The starting design was an antibody Fv directed at the Ig-like domain-containing cytochrome c-type biogenesis protein H of Caballeronia.

Target sequence, possibly one domain of the protein: MPDLAPYIAQQAQKNIDKTRSIFATGSAASLEVRVRLSPALTQRVRPTDTVFVYALADDGSRMPLAVQRLSANQFPATVYLDDSMSMTPSRRLSDFAHVSIDARVSATGQARPAPGDLTGSSGPVSTKDAGVIEVTIGEFVR

Starting design: VH: QVQLQQSDAELVKPGASVKISCKASGYDFENKSMHWVKQKPEQGLEWIGYIIALFDYTKYNEKFKGKATLTADKSSSTAYMQLNSLTSEDSAVYFCKMTMSPYWGQGTTLTVSS VL: DIVMTQSQKFMSTSLGNRVSVTCKASQNVKSKVAWFQQKPGQSPKTLIYSASSRVSGVPDRFTGSGSGTDFTLTINNVQSEDLAEYFCQQFYDDDLTFGGGTKLEIK

Predicted complex (target, then binder):
């Protein structure tokens, strides 16, 4: 199998440099997420469809901790989620020991899930010890 | 650069309503909370609430429920705060502030006078 | 609500001195405290985030310290432009609260 470690390390450093903010702290959690579309769903997705990649806390809240957006023509994609992407100051990725990483294809670009959207989840992952997190979009939102 | 430009000062009568705008330029308007803060000269800063435009999600300080209504227009990157049933206690400077950044609006002075 | 208390409403100092502005939380807020500076007629300006992280462009004579319930903003070598009101704020929960403010004066 080809060794992708140098490439992944380079991309992680580029993302850290790009997302450096004036609120940067000494404890940066950066989750490396690889998102792909199941081959069975290729015909249901337009290249211009919006893809949301987001972290959910394990506390039952449906408000994401962090969100990244990309286009379906970028599959397979590597994205990074970190504290600079926090939607509110009180709920950061680094505040939780475990999160789930979900991805969803939306034809309308709407952030709220709709029936017929396509989804996938990593299940629970550690925010401190996760390697590359794999998410395959392979199911329909009911 | 992120800039937050607020609407002009308002002079209104008691009982009226007012809608203050905060236009963001830059990025992250949709997926970052936009906060509203009240300041009276001798009372310091009070947090009113926030809106996350991506989800049309609002959270209010309980003290301001019924007084303030937060909305956002994603297409114009503009947040709004409506204040209802105005009294002299609502006379203050109101700021918008984007979370996770140092950016504050310039403030909108509201004067409620009979 | 988490109450943030700045027990000193006013502080007086001389140019070049070191001053410390204190802020006490009514419960453990970890390091989720920010400090703001406000000069008369201006919007607040963030100085310190997450208790001790200085915002880019803020002079290094401003330092933040503390965790849990007790927080301090220290201004070393006070300059004339540091004469302002200083507020702490917790962001530990979504019911954000500010301290009452501390006005720094020169005598």
């Amino acid at each position: 199998m080809p060794d992708l470690a140098p490439y992944i390390a380079q991309q992680a450093q580029k993302n850290i440099d790009k997302t450096r903010s004036i609120f940067a702290t000494g404890s940066a959690a950066s989750l490396e997420v690889r998102v792909r579309l199941s081959p069975a769903l290729t015909q249901r997705v337009r290249p211009t469809d919006t893809v949301f990649v987001y972290a959910l806390a394990d506390d039952g809240s449906r408000m994401p901790l962090a969100v990244q957006r990309l286009s379906a023509n970028q599959f397979p994609a590597t994205v990074y989620l970190d504290d600079s992407m926090s939607m509110t100051p009180s709920r950061r990725l680094s505040d939780f020991a475990h999160v789930s990483i979900d991805a969803r294809v939306s034809a309308t670009g709407q952030a709220r899930p709709a029936p017929g959207d396509l989804t996938g989840s990593s299940g629970p992952v550690s925010t401190k010890d996760a390697g590359v997190i794999e998410v395959t979009i392979g199911e329909f939102v009911r | 650069q992120v800039q937050l430009q607020q609407s002009d000062a308002e002079l209104v009568k008691p009982g009226a309503s007012v809608k203050i705008s905060c236009k963001a330029s830059g990025y992250d308007f949709e997926n970052k909370s936009m906060h509203w803060v009240k300041q009276k000269p001798e009372q310091g800063l009070e947090w009113i609430g926030y809106i996350i435009a991506l989800f049309d999600y609002t959270k209010y300080n309980e003290k301001f429920k019924g007084k303030a209504t937060l909305t956002a227009d994603k297409s114009s990157s503009t947040a709004y705060m409506q204040l209802n049933s105005l009294t002299s206690e609502d006379s203050a400077v109101y700021f918008c502030k984007m979370t996770m950044s140092p950016y504050w609006g310039q403030g909108t002075t509201l004067t409620v006078s009979s | 609500d988490i109450v943030m208390t700045q027990s000193q409403k006013f502080m007086s100092t001389s140019l070049g001195n070191r001053v410390s502005v204190t802020c006490k939380a009514s419960q453990n807020v970890k390091s989720k405290v920010a400090w703001f500076q406000q000069k008369p007629g201006q919007s607040p300006k963030t100085l310190i985030y997450s208790a001790s992280s200085r915002v880019s462009g803020v002079p290094d004579r401003f330092t933040g310290s503390g965790s849990g319930t007790d927080f301090t903003l220290t201004i070393n070598n006070v300059q004339s432009e540091d004469l302002a009101e200083y507020f702490c704020q917790q962001f530990y929960d979504d019911d954000l609260t500010f301290g009452g403010g501390t006005k720094l004066e020169i005598k």

All structures and binding outcomes here came from computation, and none from experiment. Numbering is sequential along each chain rather than by an antibody scheme. Binder residues are labelled heavy or light, and unlabelled residues are the target's.

The Fv sat over the target stretch from S84 to R92. In CDR-H1, heavy K32 and heavy S33 hydrogen-bonded to that stretch's backbone, and heavy E30 formed a salt bridge with R69. CDR-H2, notably heavy F55, covered a nonpolar patch of M63, P64, M87 and A111. Heavy M100 and light F91 rested against P89, while light K32 paired with D95.

Trial 1 was heavy K32→Q + heavy S101→K + light D94→Y. The lysine had bonded to the backbone of S84 and S86, the serine had grazed F23, and the CDR-L3 aspartate had bonded to S90. Against the starting design, the trio likely lost on binding by a wide margin. The variant could not be placed reliably on the target. Losing the lysine's hydrogen bonds was one plausible cause, but no substitution was isolated.

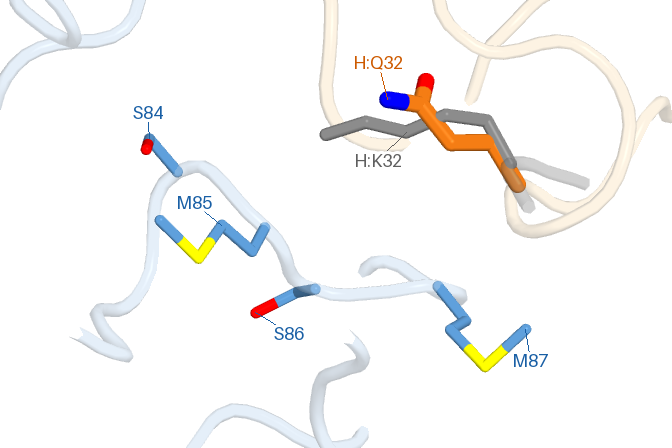
Heavy K32→Q overlaid on the earlier pose near S84, S86 and M87, with the old side chain gray, the new one orange and target residues blue. Dashes in these pictures mark polar contacts in a single prediction; the text follows the consensus of the predictions, so the two can differ.

Trial 2 was heavy Y103→I + light Y49→G + light D94→F. Heavy Y103 had made no consistent contact, framework residue light Y49 had leaned on F23, and light D94 had bonded to S90. With these in the sequence, predicted affinity was lower. In a shifted pose, the glycine only brushed I22, the phenylalanine met R91, and light K32 lost its bond to S90. New light-chain contacts with I22 apparently did not compensate.

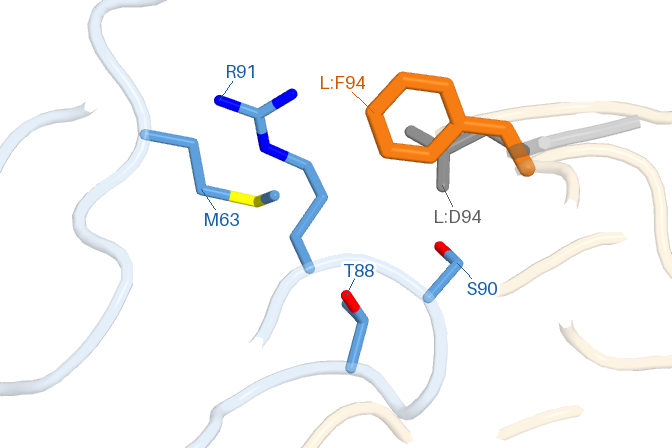
Light D94→F with T88, S90 and R91.

Trial 3 was heavy I52→V + light F91→I + light Y92→S. Heavy I52 had touched M63 and M87, light F91 had covered P89, and light Y92 had grazed S90. The computed binding outcome, compared with the starting design, was a wash. The pose moved and the valine kept only M63, while both light positions kept their partners, suggesting some tolerance for smaller side chains.

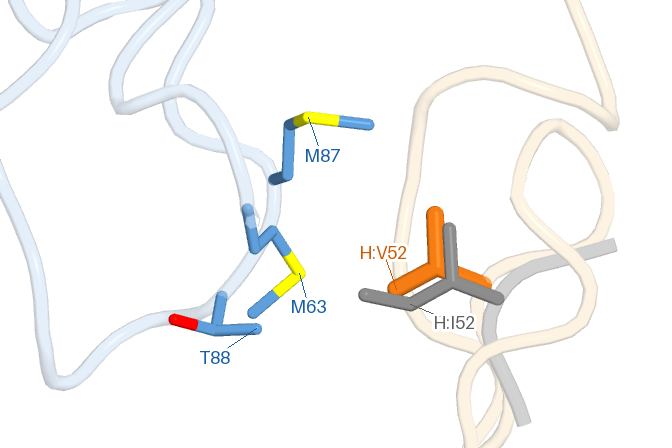
Heavy I52→V beside M63, M87 and T88.

Trial 4 was light S56→R, at a CDR-L2 position without a regular target contact. The prediction called binding essentially unchanged. The arginine reached I22, but a flexible side chain at the rim probably added little. The starting design remained the current lead.

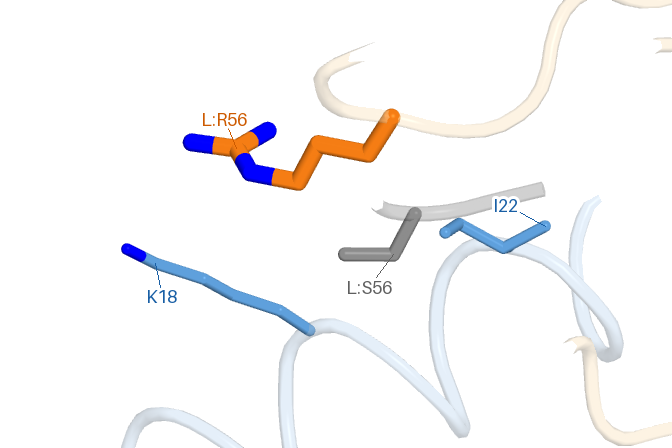
Light S56→R near K18 and I22.

Trial 5 was heavy N31→P + heavy S33→N + heavy I52→V. The asparagine had skimmed V67 and M87, the serine had bonded to the M87 backbone, and the isoleucine had touched M63 and M87. Against the current lead, this set likely lost on binding. No dependable pose emerged. Since the valine had been tolerated in trial 3, suspicion fell on the CDR-H1 pair.

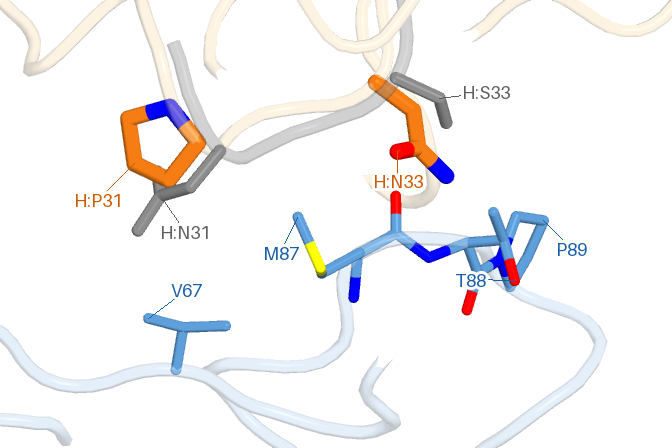
Heavy S33→N and heavy N31→P overlaid on the earlier pose, with V67, M87 and T88.

Trial 6 was heavy N31→T + light F91→Y. The asparagine had made glancing contact with V67 and M87, and the phenylalanine had lain against P89. Once both were in, predicted affinity was higher, and this became the current lead. Both new residues kept the same partners, so their contacts did not explain the gain or show which substitution mattered.

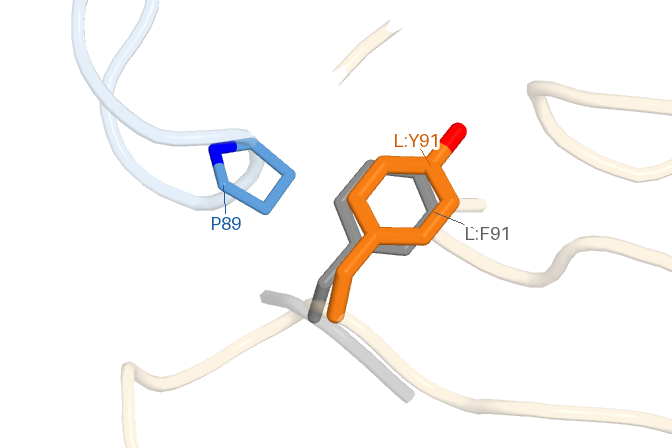
Light F91→Y beside P89.

Trial 7 was heavy M100→G in CDR-H3. In the current lead, the methionine had contacted F23, T88, P89 and R92. The modelled binding outcome was a gain, and the glycine was carried forward. It had no stable contact itself, but the pose shifted so that heavy T99 met T88 and P89, and heavy K32 gained a bond to the S86 backbone. Removing bulk, or freeing the backbone, may have let the neighbours seat better.

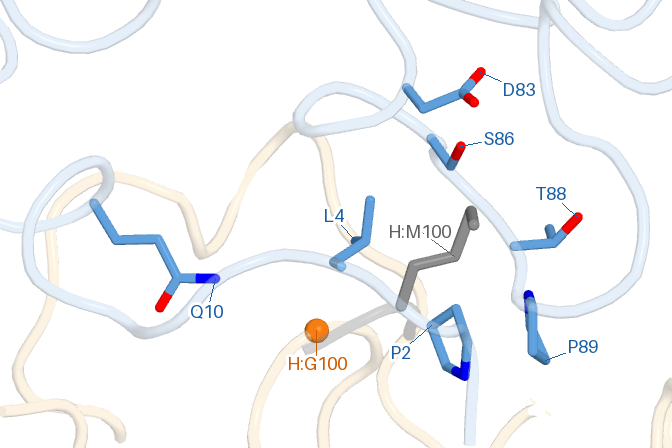
Heavy M100→G with S86, T88 and P89.

Trial 8 was heavy S101→A, at a serine that by then had no persistent target contact. The prediction called binding weakened relative to the current lead. The alanine made no lasting contact either, leaving the result unexplained by the interface. The hydroxyl may have helped shape CDR-H3.

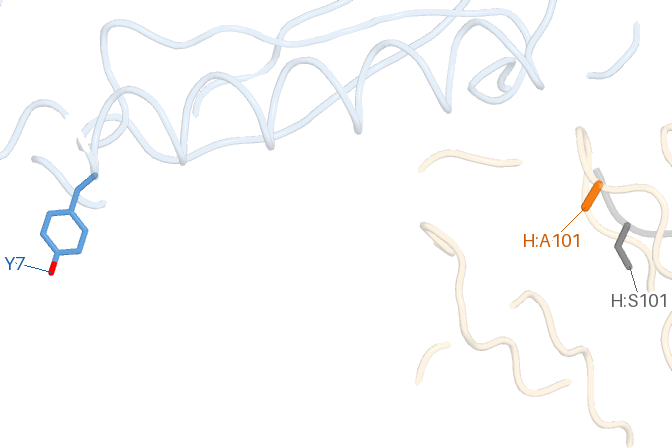
Heavy S101→A with target Y7.

Trial 9 was heavy S33→T + heavy Y57→F. The serine had bonded to M87 through both backbone and side chain, and the tyrosine had rested on M63. Against the current lead, the pair likely lost heavily on binding. The phenylalanine kept M63, but the pose shifted, the backbone-to-backbone bond with M87 disappeared, and heavy K32 released S84 and S86. Threonine's branch next to the main chain may have disturbed CDR-H1, though it was not tested alone.

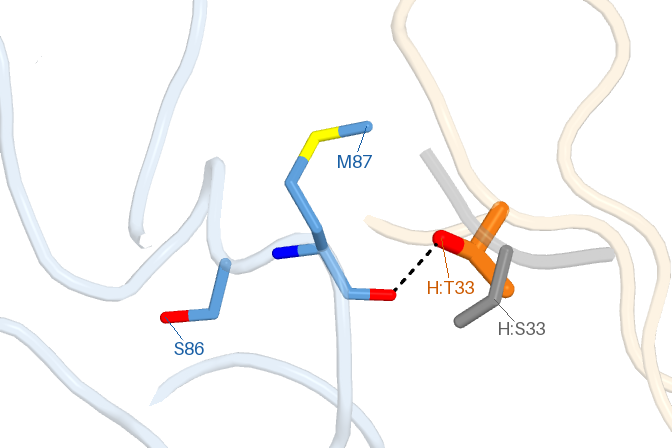
Heavy S33→T near S86 and M87, with the earlier binder overlaid on the new pose.

Trial 10 was heavy L54→Y + heavy G100→F + heavy Y103→V. The leucine had touched V67 and A111, and the other two had lacked steady partners. With these in place, predicted affinity was far lower. The new tyrosine met F52 and A111, and the phenylalanine spread across I22, F23, S86, T88, P89 and R92. The pose moved and heavy T99 lost T88 and P89, consistent with bulk at heavy 100 displacing a more useful arrangement.

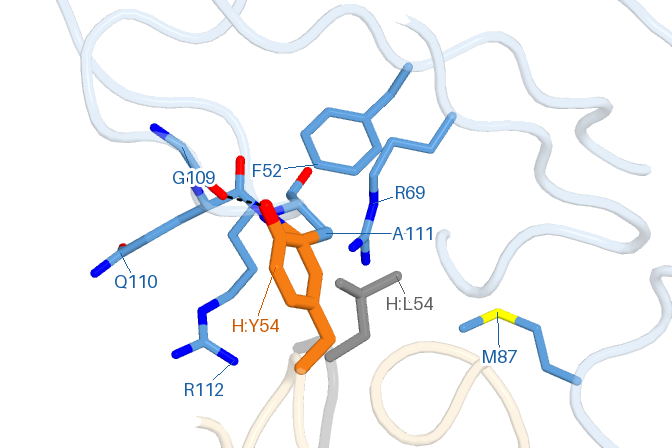
Heavy L54→Y among F52, R69, M87 and A111.

Trial 11 was heavy S33→Y, replacing the serine that had hydrogen-bonded to the M87 backbone. The computed binding outcome against the current lead was a gain, and the tyrosine was kept. In a shifted pose it lay against M87 and T88, and heavy K32 also met M87, although heavy H35 and heavy Y50 lost contacts. The ring probably covered this loop more fully than a short polar side chain could.

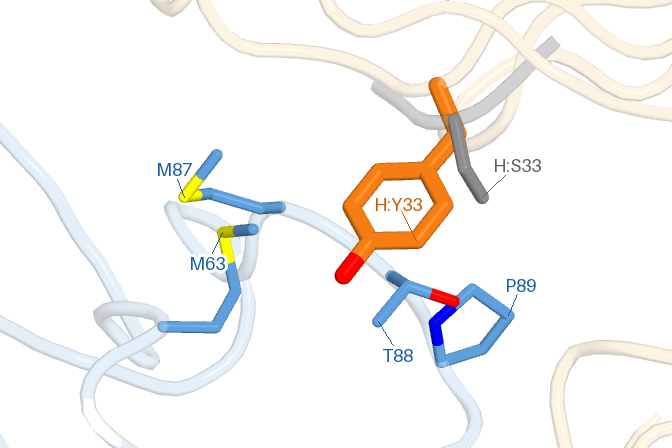
Heavy S33→Y with M63, M87, T88 and P89.

Trial 12 was light Y49→S + light S56→D. The tyrosine had contacted I22, F23 and T25, while the serine had no regular partner. Once both were in, predicted affinity was about the same, and neither was retained. Neither new residue engaged the target consistently, suggesting that this edge of the light chain contributed little.

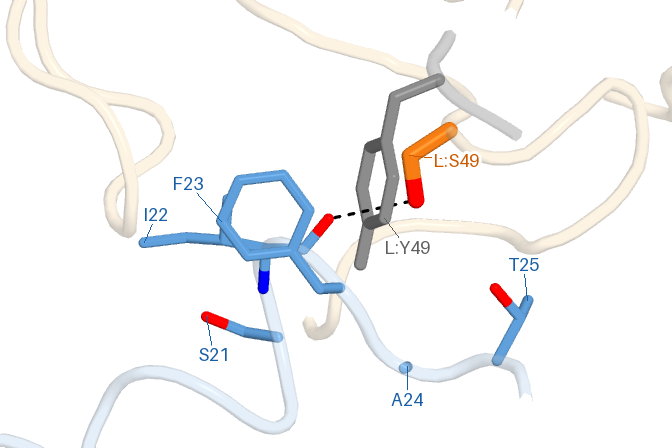
Light Y49→S beside I22, F23 and T25.

Trial 13 was heavy T31→P + light V29→I + light D94→T. Heavy T31 had grazed M87, light V29 had no steady partner, and light D94 had bonded to T88 and S90. Against the current lead, the set likely won on binding, and all three were carried forward. Light T94 settled against R91, light K32 and light Y91 gained bonds to S90, and heavy F55 reached V67. The proline still only grazed M87 and the isoleucine stayed off the target, so any effect of theirs was probably through loop shape. Credit could not be divided, but the proline's presence here made heavy S33→N the likelier problem in trial 5.

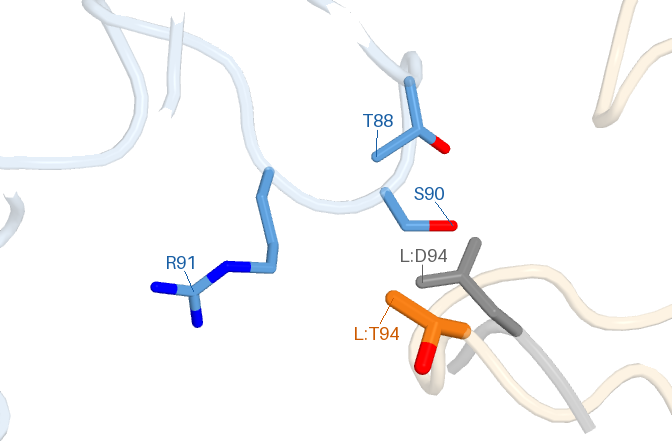
Light D94→T with T88, S90 and R91.

Trial 14 was heavy M98→F + light S50→T. The methionine had touched F23, and the serine had made no stable contact. With the pair in place, predicted affinity was roughly unchanged, so the current lead stood. The F23 contact and the bond from heavy K32 to S84 were lost, perhaps offset by a new bond from the heavy G100 backbone to S21.

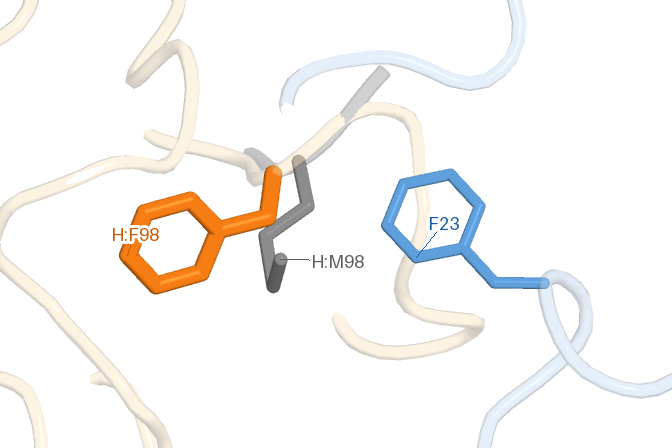
Heavy M98→F with F23.

Trial 15 was heavy E30→T + heavy P31→N + heavy Y33→S. The glutamate had paired with R69, the proline had brushed M87, and the tyrosine had covered M87 and T88 while its backbone bonded to M87. The modelled binding outcome against the current lead was a large loss. The new residues hydrogen-bonded to R69, V67 and M87, respectively, but the pose shifted, heavy K32 lost its bond to S86, and heavy I52 left M63. Those hydrogen bonds seemed a poor exchange for a salt bridge and an aromatic ring.

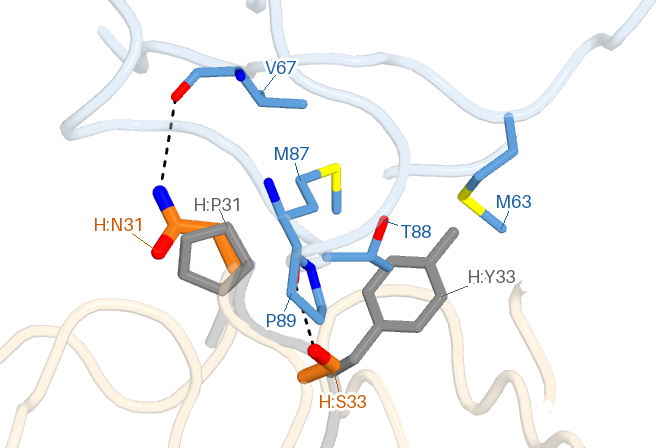
Heavy Y33→S and heavy P31→N with M63, V67, M87 and T88.

Trial 16 was heavy F55→E. The ring had nestled among M63, P64, V67, M87 and A111, with its backbone bonded to R112. The prediction called binding greatly weakened relative to the current lead. No trustworthy pose was found. Despite the nearby arginine, a carboxylate was probably costly to bury in this nonpolar patch and could not fill the ring's place.

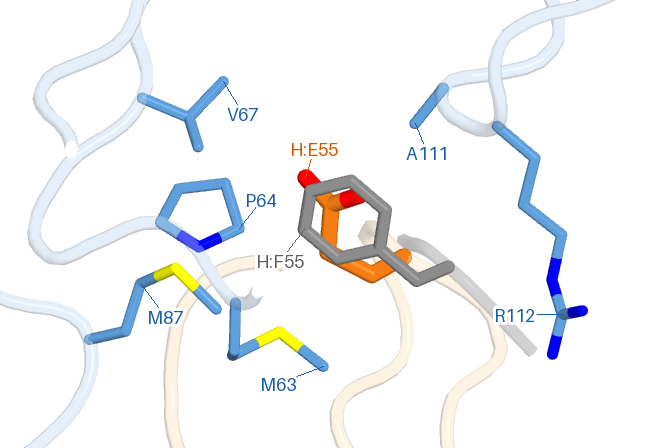
Heavy F55→E overlaid on the earlier pose among M63, P64, V67, M87, A111 and R112.

Trial 17 was heavy Y27→F + heavy G100→P + light Y92→W. Heavy Y27 had no consistent contact, heavy G100 had skimmed P89, and light Y92 had skimmed S90. Against the current lead, the set likely lost badly on binding. Its placement on the target was uncertain. Proline may have blocked a CDR-H3 shape that glycine allowed, though the other substitutions could not be excluded.

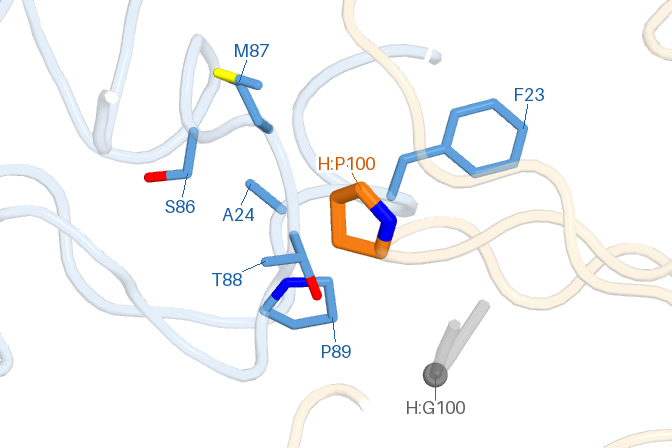
Heavy G100→P overlaid on the earlier pose near F23, S86, T88 and P89.

The best design overall was the one from trial 13: VH: QVQLQQSDAELVKPGASVKISCKASGYDFEPKYMHWVKQKPEQGLEWIGYIIALFDYTKYNEKFKGKATLTADKSSSTAYMQLNSLTSEDSAVYFCKMTGSPYWGQGTTLTVSS VL: DIVMTQSQKFMSTSLGNRVSVTCKASQNIKSKVAWFQQKPGQSPKTLIYSASSRVSGVPDRFTGSGSGTDFTLTINNVQSEDLAEYFCQQYYDTDLTFGGGTKLEIK

It carried heavy N31→P + heavy S33→Y + heavy M100→G + light V29→I + light F91→Y + light D94→T. Its interface was modelled with confidence, and its predicted binding was far better than that of the starting design.

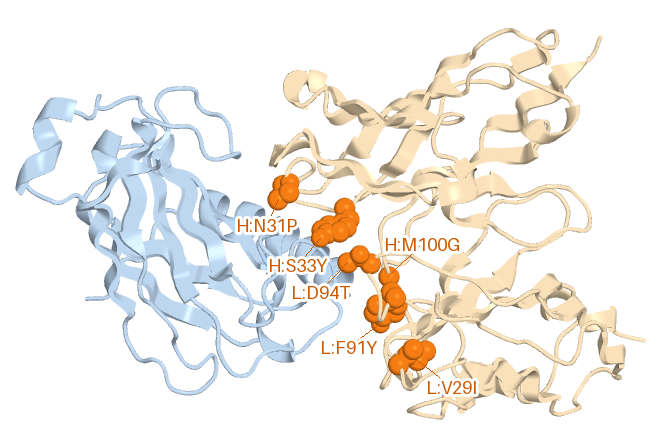
The whole final complex, with the target pale blue, the binder pale orange and side chains that differ from the start as orange spheres.

The predictions favored a binder that held the target's S84 to R92 stretch while covering the nonpolar patch around M63 and M87. The clearest support, from single substitutions, was for a hydrophobic ring at heavy 55, tyrosine at heavy 33, glycine at heavy 100 and serine at heavy 101. Grouped substitutions pointed less firmly to an acid at heavy 30 facing R69, lysine at heavy 32 for the S84 and S86 backbone, tyrosine at light 91 against P89, and threonine at light 94 beside R91.

The predictions argued against an acid at heavy 55 and, with the caution due to grouped changes, against asparagine or threonine at heavy 33, a ring or proline at heavy 100, and aromatics at light 94. Adding or removing light-chain contacts near I22 and F23 generally seemed to matter little. Extra contact did not in itself improve predicted binding, which appeared to depend more on how the loops seated around M87, T88 and P89.